Researcher: The target is indolepyruvate oxidoreductase from Acidianus, possibly just one domain of it.

Target sequence: MVKLNLIVGGIGGQGIITLGKMITSACEKEGLKVLVSEMHGLAQRGGAVNIHVRIGDVYAPTIPLGGADCIMGLETNEALRNLSYANNKTLIILNELSIRPVLPGIIPKKVEEVEKLLSGYRVVKVNLKEISEKIGDKRVINSAILGFAYGLNVFPMISESSFIETMRGENNVKSFYMGMRIAHDFIRN

Starting minibinder: MLLKEIKVGKYDAFLIKHEEDGNVWYDVFVYNPEIKRLISVIPLETEDEFELVEEFIREVFLN

Computed backbone of the complex, before any changes:
Amino acid sequence: MVKLNLIVGGIGGQGIITLGKMITSACEKEGLKVLVSEMHGLAQRGGAVNIHVRIGDVYAPTIPLGGADCIMGLETNEALRNLSYANNKTLIILNELSIRPVLPGIIPKKVEEVEKLLSGYRVVKVNLKEISEKIGDKRVINSAILGFAYGLNVFPMISESSFIETMRGENNVKSFYMGMRIAHDFIRN
Amino acid sequence: MLLKEIKVGKYDAFLIKHEEDGNVWYDVFVYNPEIKRLISVIPLETEDEFELVEEFIREVFLN
């Protein structure tokens, strides 16, 4: 049985809840069980949004420590904050974005700093803002990361068509394929 | 497995122990009975952290 434990971390306004709904819809088209949990850690920074997505023959809606197959950091520091869920086979996807919080005394690590701290892990970077700028539509970020992750085979249980069917409008489809192409270029080099 | 239950304002908070594939871990499910939905899951490092949950829910979900 194929199962997936995925964590998506970021900041409010990045559409992380919507991303979870898109994955859920794609799983439904495949007839796959999916559980999505919105997580609120006792010590998490204000504005953080984190979800656990579990696909397949799973029973608990949350991921155990060390149990993540993939961690997507849509804000790069949130990938680091979820590292207790990583193991040595976990794929970590870093969006090249570091957001300065408003609160004094909290200095976010730059993307390069986060990448150094992850030097024992499987890490790939993507610049989702570049994709949205090339398309001219800021609302395509979710489709872009899904295309990138799909191209890295993060979702072997979900077909390309099932993802495309969750996407509203030409820009989202285009961004999915741009993300997928970037992933394939990465793999072939 | 449900271990404890408390009420915090309009929310129910359930301490859940999970056992799966040799792993044991703890969550608090925050449930809104008015809309019949889990609105959040609070992961705990230890079972004893449940003592912090009432204040957390008041600060995060009731303010």

Modeller: All structures and binding effects here are computational predictions, with no experimental measurements behind them.

Researcher: The first mutant changes the binder from S to L at position 40 and P to D at position 43. Would it bind better or worse than the starting design?

Modeller: Worse, by prediction. Both positions lie on the binder's fourth strand, where S40 hydrogen-bonds to the target's H40 and P43 rests against its M39 and G41. The mutant docks differently: L40 only grazes the target's L83 and S84, while D43 forms a salt bridge with R81 and touches I106. The new contacts apparently cannot repay the loss of the old ones, so the starting design remains the parent.

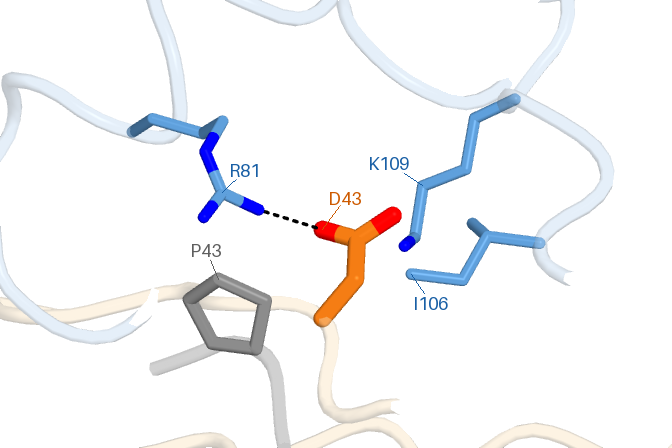
P to D at position 43 near target R81, I106 and K109, with the parent overlaid on the mutant's pose and the old side chain gray, the new one orange and target residues blue. The close-ups each come from a single predicted structure, whose polar contacts are dashed; the text counts only contacts that most of the models share.

Researcher: Tighter or looser binding after E to D at position 20 and W to N at position 25?

Modeller: Much looser, the prediction says, with no reliable docking. The binder's E20, on strand two, forms a salt bridge with target R54 and hydrogen-bonds to the backbone of Y59 and A60. Its W25, on strand three, covers target A60, T62, I63 and P64 and hydrogen-bonds to T62. Aspartate keeps the charge but has less reach, and asparagine lacks the broad ring. Either loss could be responsible.

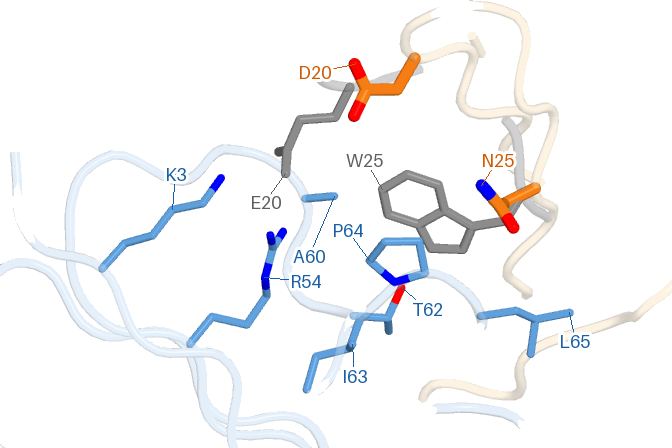
E to D at position 20 and W to N at position 25, overlaid on the parent's pose near target R54, A60, T62 and P64.

Researcher: What do you predict for target engagement with V to N at position 41 and F to S at position 61?

Modeller: Probably far weaker engagement, and no trustworthy pose. The binder's V41 pairs backbone to backbone with target E38 and H40, its side chain lying against M39 and T62. Valine favors strands more than asparagine does, so that pairing may suffer. Serine also removes the ring that F61, on the binder's helix, lays against target H40.

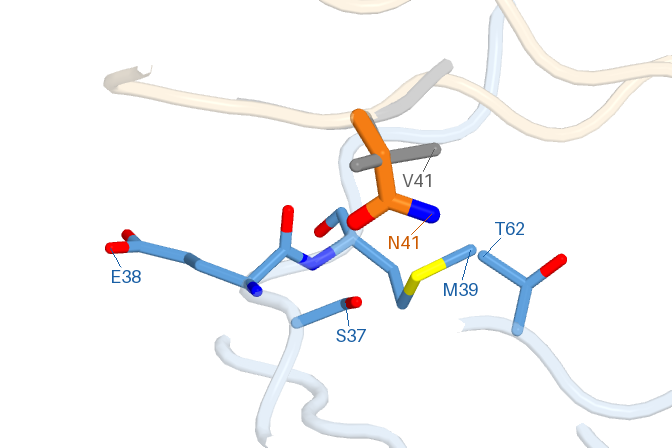
V to N at position 41, overlaid on the parent's pose beside target S37, E38, M39 and T62.

Researcher: Does F to L at position 14, with S to N at position 40, weaken or strengthen binding?

Modeller: It strengthens predicted binding, and this mutant becomes the parent. The binder's N40 still touches target H40, but hydrogen-bonds to the backbone of E38 instead. On the helix, F56 gains target R45 and V60 gains H40 and R45, while L52 slips from L42. A polar side chain may help secure the strand pairing. Position 14, on strand two, makes no lasting target contact either way, though an indirect contribution is possible.

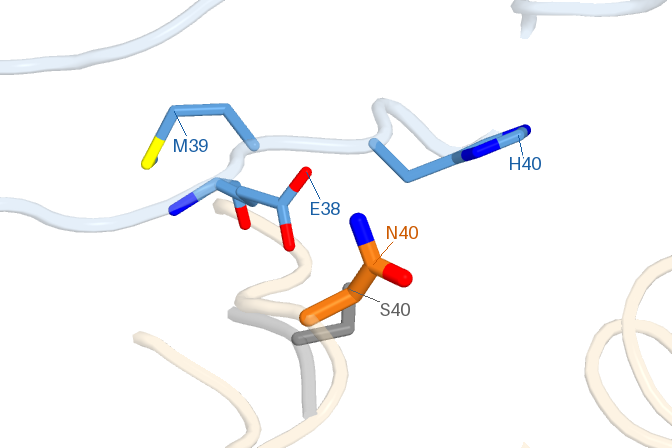
S to N at position 40, with target E38, M39 and H40.

Researcher: Which way does affinity move with L to F at position 52 and F to K at position 56?

Modeller: Sharply downward in the prediction, so the parent stays. The binder's F56 lies across target H40, G41, L42 and R45, and L52 just brushes L42. Neither new residue holds a contact. The binder shifts, making new contacts with target T62 and H40 but losing others, including its D21 salt bridge to target K3. Lysine plausibly suits this patch poorly, bringing positive charge near R45, and the bulkier F52 may add to the trouble.

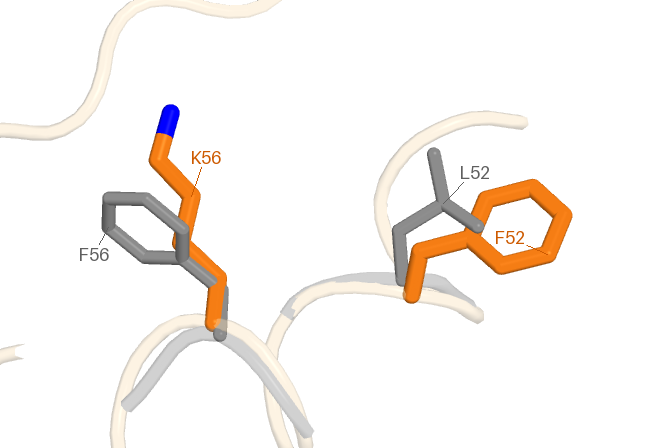
L to F at position 52 and F to K at position 56, with the parent overlaid on the mutant's pose.

Researcher: With N to T at position 40 and F to V at position 56, is the mutant a weaker or stronger partner?

Modeller: Stronger, the modelling suggests, and both replacements carry forward. The binder's T40 keeps the hydrogen bond to the target's E38 backbone and the contact with H40, and its branched shape suits a strand. V56 touches only target L42, which L52 now reaches again, while P43 loses G41 and V60 loses R45. A large ring at 56 is evidently dispensable here, although the gain cannot be assigned to either replacement.

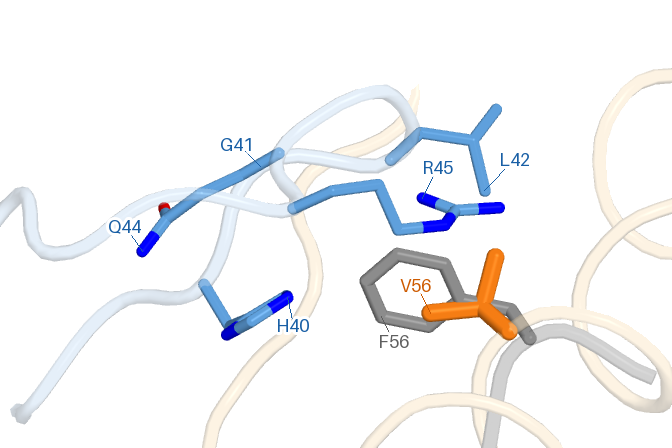
F to V at position 56, with target H40, G41, L42, Q44 and R45.

Researcher: Would E to D at position 20, with E to S at position 59, bind better or worse than the parent?

Modeller: Far worse, as computed, without a dependable pose. In the parent, E20 pairs with target R54, and E59 on the helix pairs with target R45. Serine cannot form a salt bridge, and aspartate may fall short of its partners, so both charged anchors are at risk together.

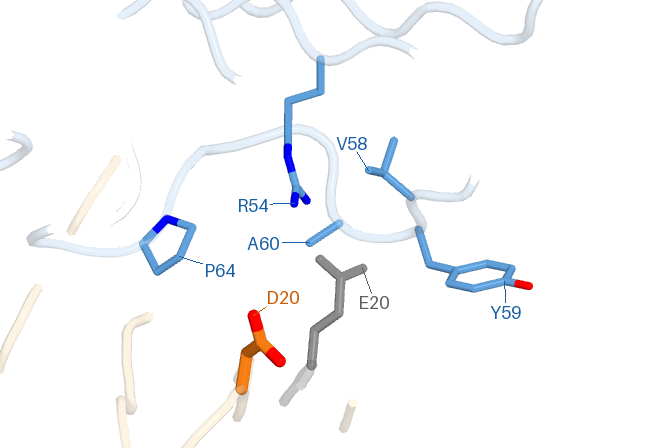
E to D at position 20, overlaid on the parent's pose near target R54, Y59 and A60.

Researcher: Tighter or looser after P to Y at position 43 and L to F at position 44?

Modeller: Much looser is the expectation, and the mutant finds no convincing placement. The binder's P43 sits against target M39, and L44, in the following loop, against L42. Two aromatic rings may crowd this spot, and removing proline may also alter the backbone at the end of the strand.

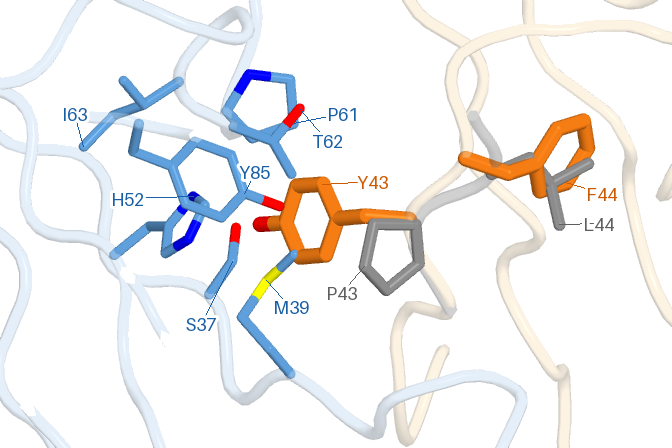
P to Y at position 43 and L to F at position 44, overlaid on the parent's pose near target M39, H52, T62 and Y85.

Researcher: What happens to engagement with E to K at position 20 and L to K at position 52?

Modeller: It is predicted to be far weaker, with the docking unresolved. Lysine at 20 would face the target's positive R54 and could not accept the backbone hydrogen bonds that glutamate does. At 52, a charge replaces a hydrophobic contact with target L42. Both are plausible causes.

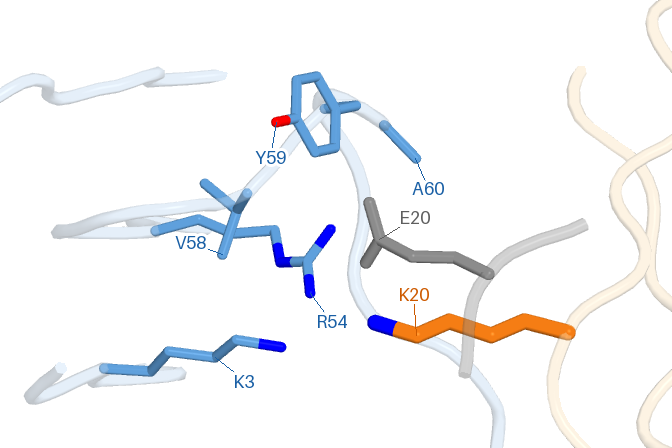
E to K at position 20, overlaid on the parent's pose near target K3, R54, Y59 and A60.

Researcher: Does D to S at position 27, with F to L at position 61, weaken or strengthen binding?

Modeller: It weakens predicted binding greatly. The binder's D27, on strand three, hydrogen-bonds to target T62, which the shorter serine hardly reaches. L61 fails to keep the contact that F61 makes with target H40. The binder's E45 picks up target L65, but that seems poor compensation.

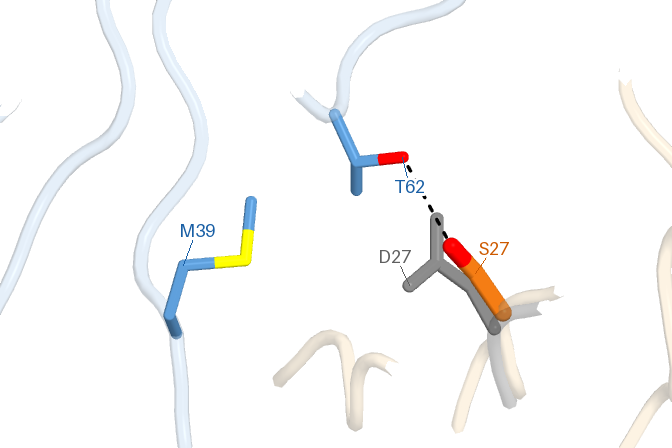
D to S at position 27, with target M39 and T62.

Researcher: Where does affinity go with V to S at position 41 and E to V at position 49?

Modeller: Steeply down in the model, which gives no credible pose. Serine could in principle keep the backbone bonds of the binder's V41, but offers target M39 little hydrophobic surface. Valine at 49, on the helix, is shorter than the glutamate that touches target L42 and less suited to a helix. Their effects cannot be separated.

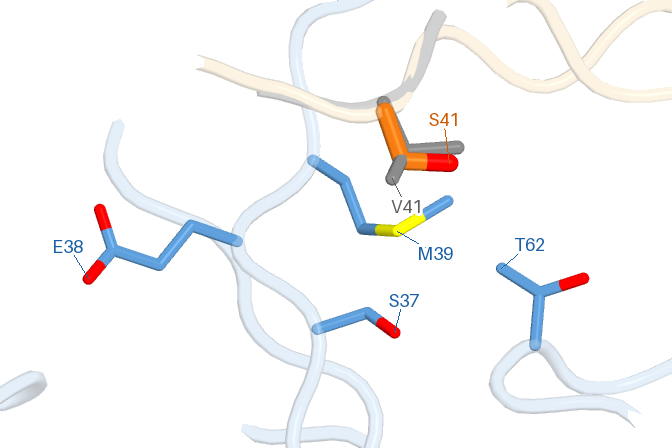
V to S at position 41, overlaid on the parent's pose beside target S37, E38, M39 and T62.

Researcher: Do F to H at position 29 and V to I at position 53 make a weaker or stronger partner?

Modeller: Weaker, according to the prediction. On binder strand three, H29 meets target P61 just as F29 does, and on the helix I53 skims target L42 just as V53 does. The binder's V56 loses L42, while V60 regains R45. These small differences do not clearly explain the decline.

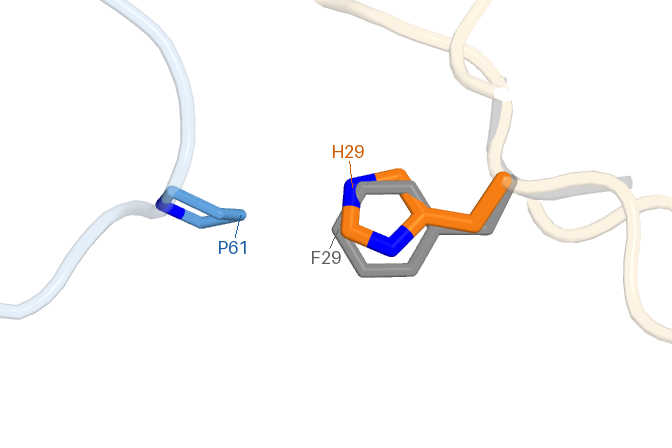
F to H at position 29, with target P61.

Researcher: Would L to Y at position 52 and V to I at position 60 bind better or worse than the parent?

Modeller: Far worse, computationally. The binder's Y52 gives up leucine's contact with target L42. I60 still touches target H40, but its neighbor F61 no longer does. The larger side chains may disturb how the helix sits against this target loop.

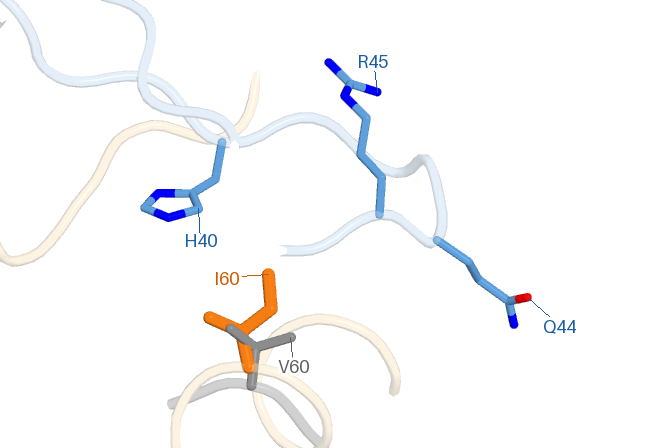
V to I at position 60, with target H40, Q44 and R45.

Researcher: Tighter or looser with E to S at position 59 and F to L at position 61?

Modeller: Predicted binding is much looser, and no pose can be trusted. The replacements remove the binder's charged partner for target R45 and its ring against target H40, which may unfasten this end of the helix. Each also appears in another poor mutant, but never alone.

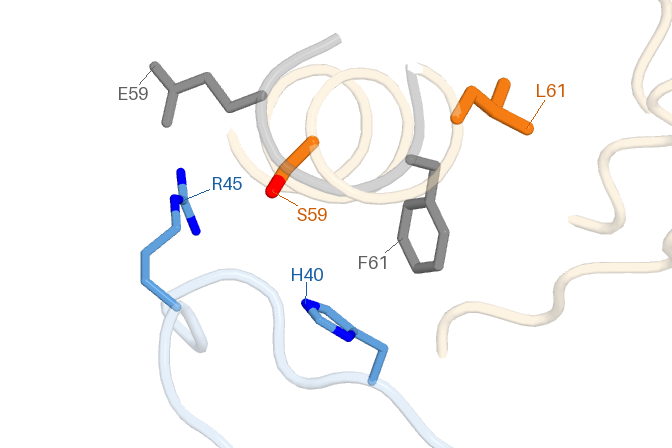
E to S at position 59 and F to L at position 61, overlaid on the parent's pose near target H40 and R45.

Researcher: What do you expect for engagement with E to K at position 5 and N to I at position 23?

Modeller: Probably stronger engagement, making this the new parent. Position 23, on binder strand three, touches target P64 before and after, and isoleucine is plausibly the better match for proline's nonpolar ring. Position 5, on strand one, has no persistent target contact, but its charge reversal could still contribute.

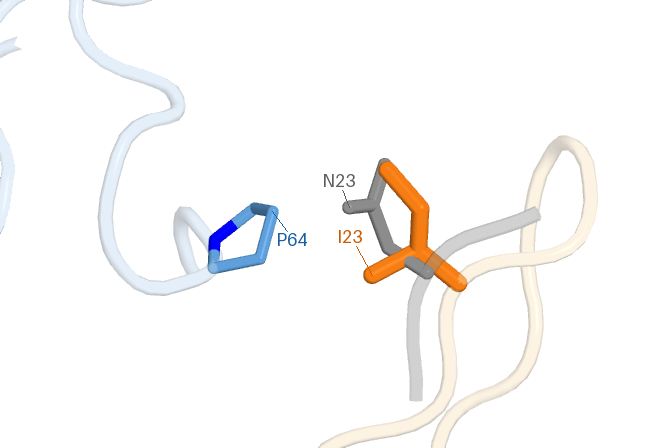
N to I at position 23, with target P64.

Researcher: Does T to I at position 40, with F to Y at position 61, weaken or strengthen binding?

Modeller: It weakens modelled binding markedly, so neither is kept. In this parent, T40 hydrogen-bonds to the backbone of target E38 and H40, which isoleucine's side chain cannot do. The binder shifts, and both I40 and Y61 move from target H40 to L42. Despite new contacts with target T62 and L65, the binder's I23 leaves P64, W25 stops packing against T62 and F29 leaves P61. Leucine at 40 also accompanies a changed pose, suggesting that a polar group here helps hold the binder in register.

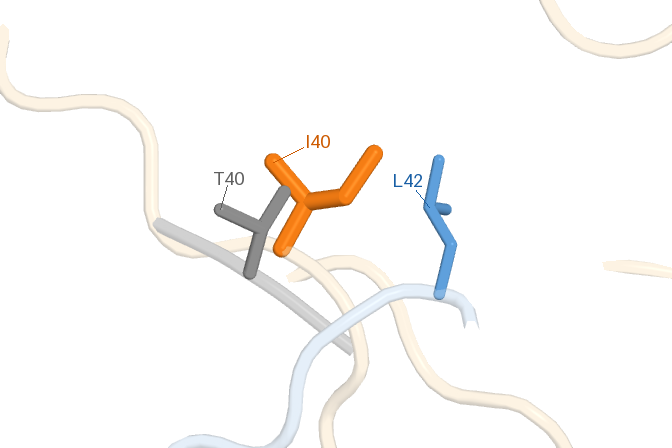
T to I at position 40 beside target L42, with the parent overlaid on the mutant's pose.

Researcher: Which design comes out best overall?

Modeller: The one carrying E to K at position 5, F to L at position 14, N to I at position 23, S to T at position 40 and F to V at position 56. It is predicted to bind far better than the starting design, with a confidently modelled interface.

Final sequence: MLLKKIKVGKYDALLIKHEEDGIVWYDVFVYNPEIKRLITVIPLETEDEFELVEEVIREVFLN

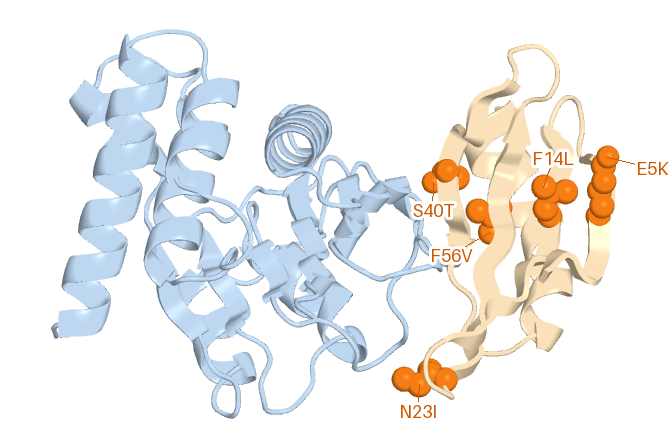
The final complex, with the target pale blue, the binder pale orange and side chains that differ from the start as orange spheres.

Researcher: So what does this target want from a binder?

Modeller: The predictions favor a strand paired with target E38 to H40, with a small hydrogen-bonding residue such as threonine at binder position 40 and with V41 and P43 against target M39. Along the target's A60 to P64 stretch, they favor nonpolar surface from binder I23, W25 and F29, with D27 bonding to T62. The binder's E20, D21 and E59 supply negative partners for target R54, K3 and R45 respectively. Target L42 appears best served by aliphatic side chains at binder positions 42, 44, 52 and 56, and target H40 by V60 and F61.

Because every mutant pairs two replacements, the individual lessons are inferences. With that caution, the predictions argue against shortening or reversing the glutamate anchors, placing a purely hydrophobic residue at 40 or a polar one at 41, adding rings at 43, 44 or 52, putting lysine at 52 or 56, and giving up W25, D27 or F61.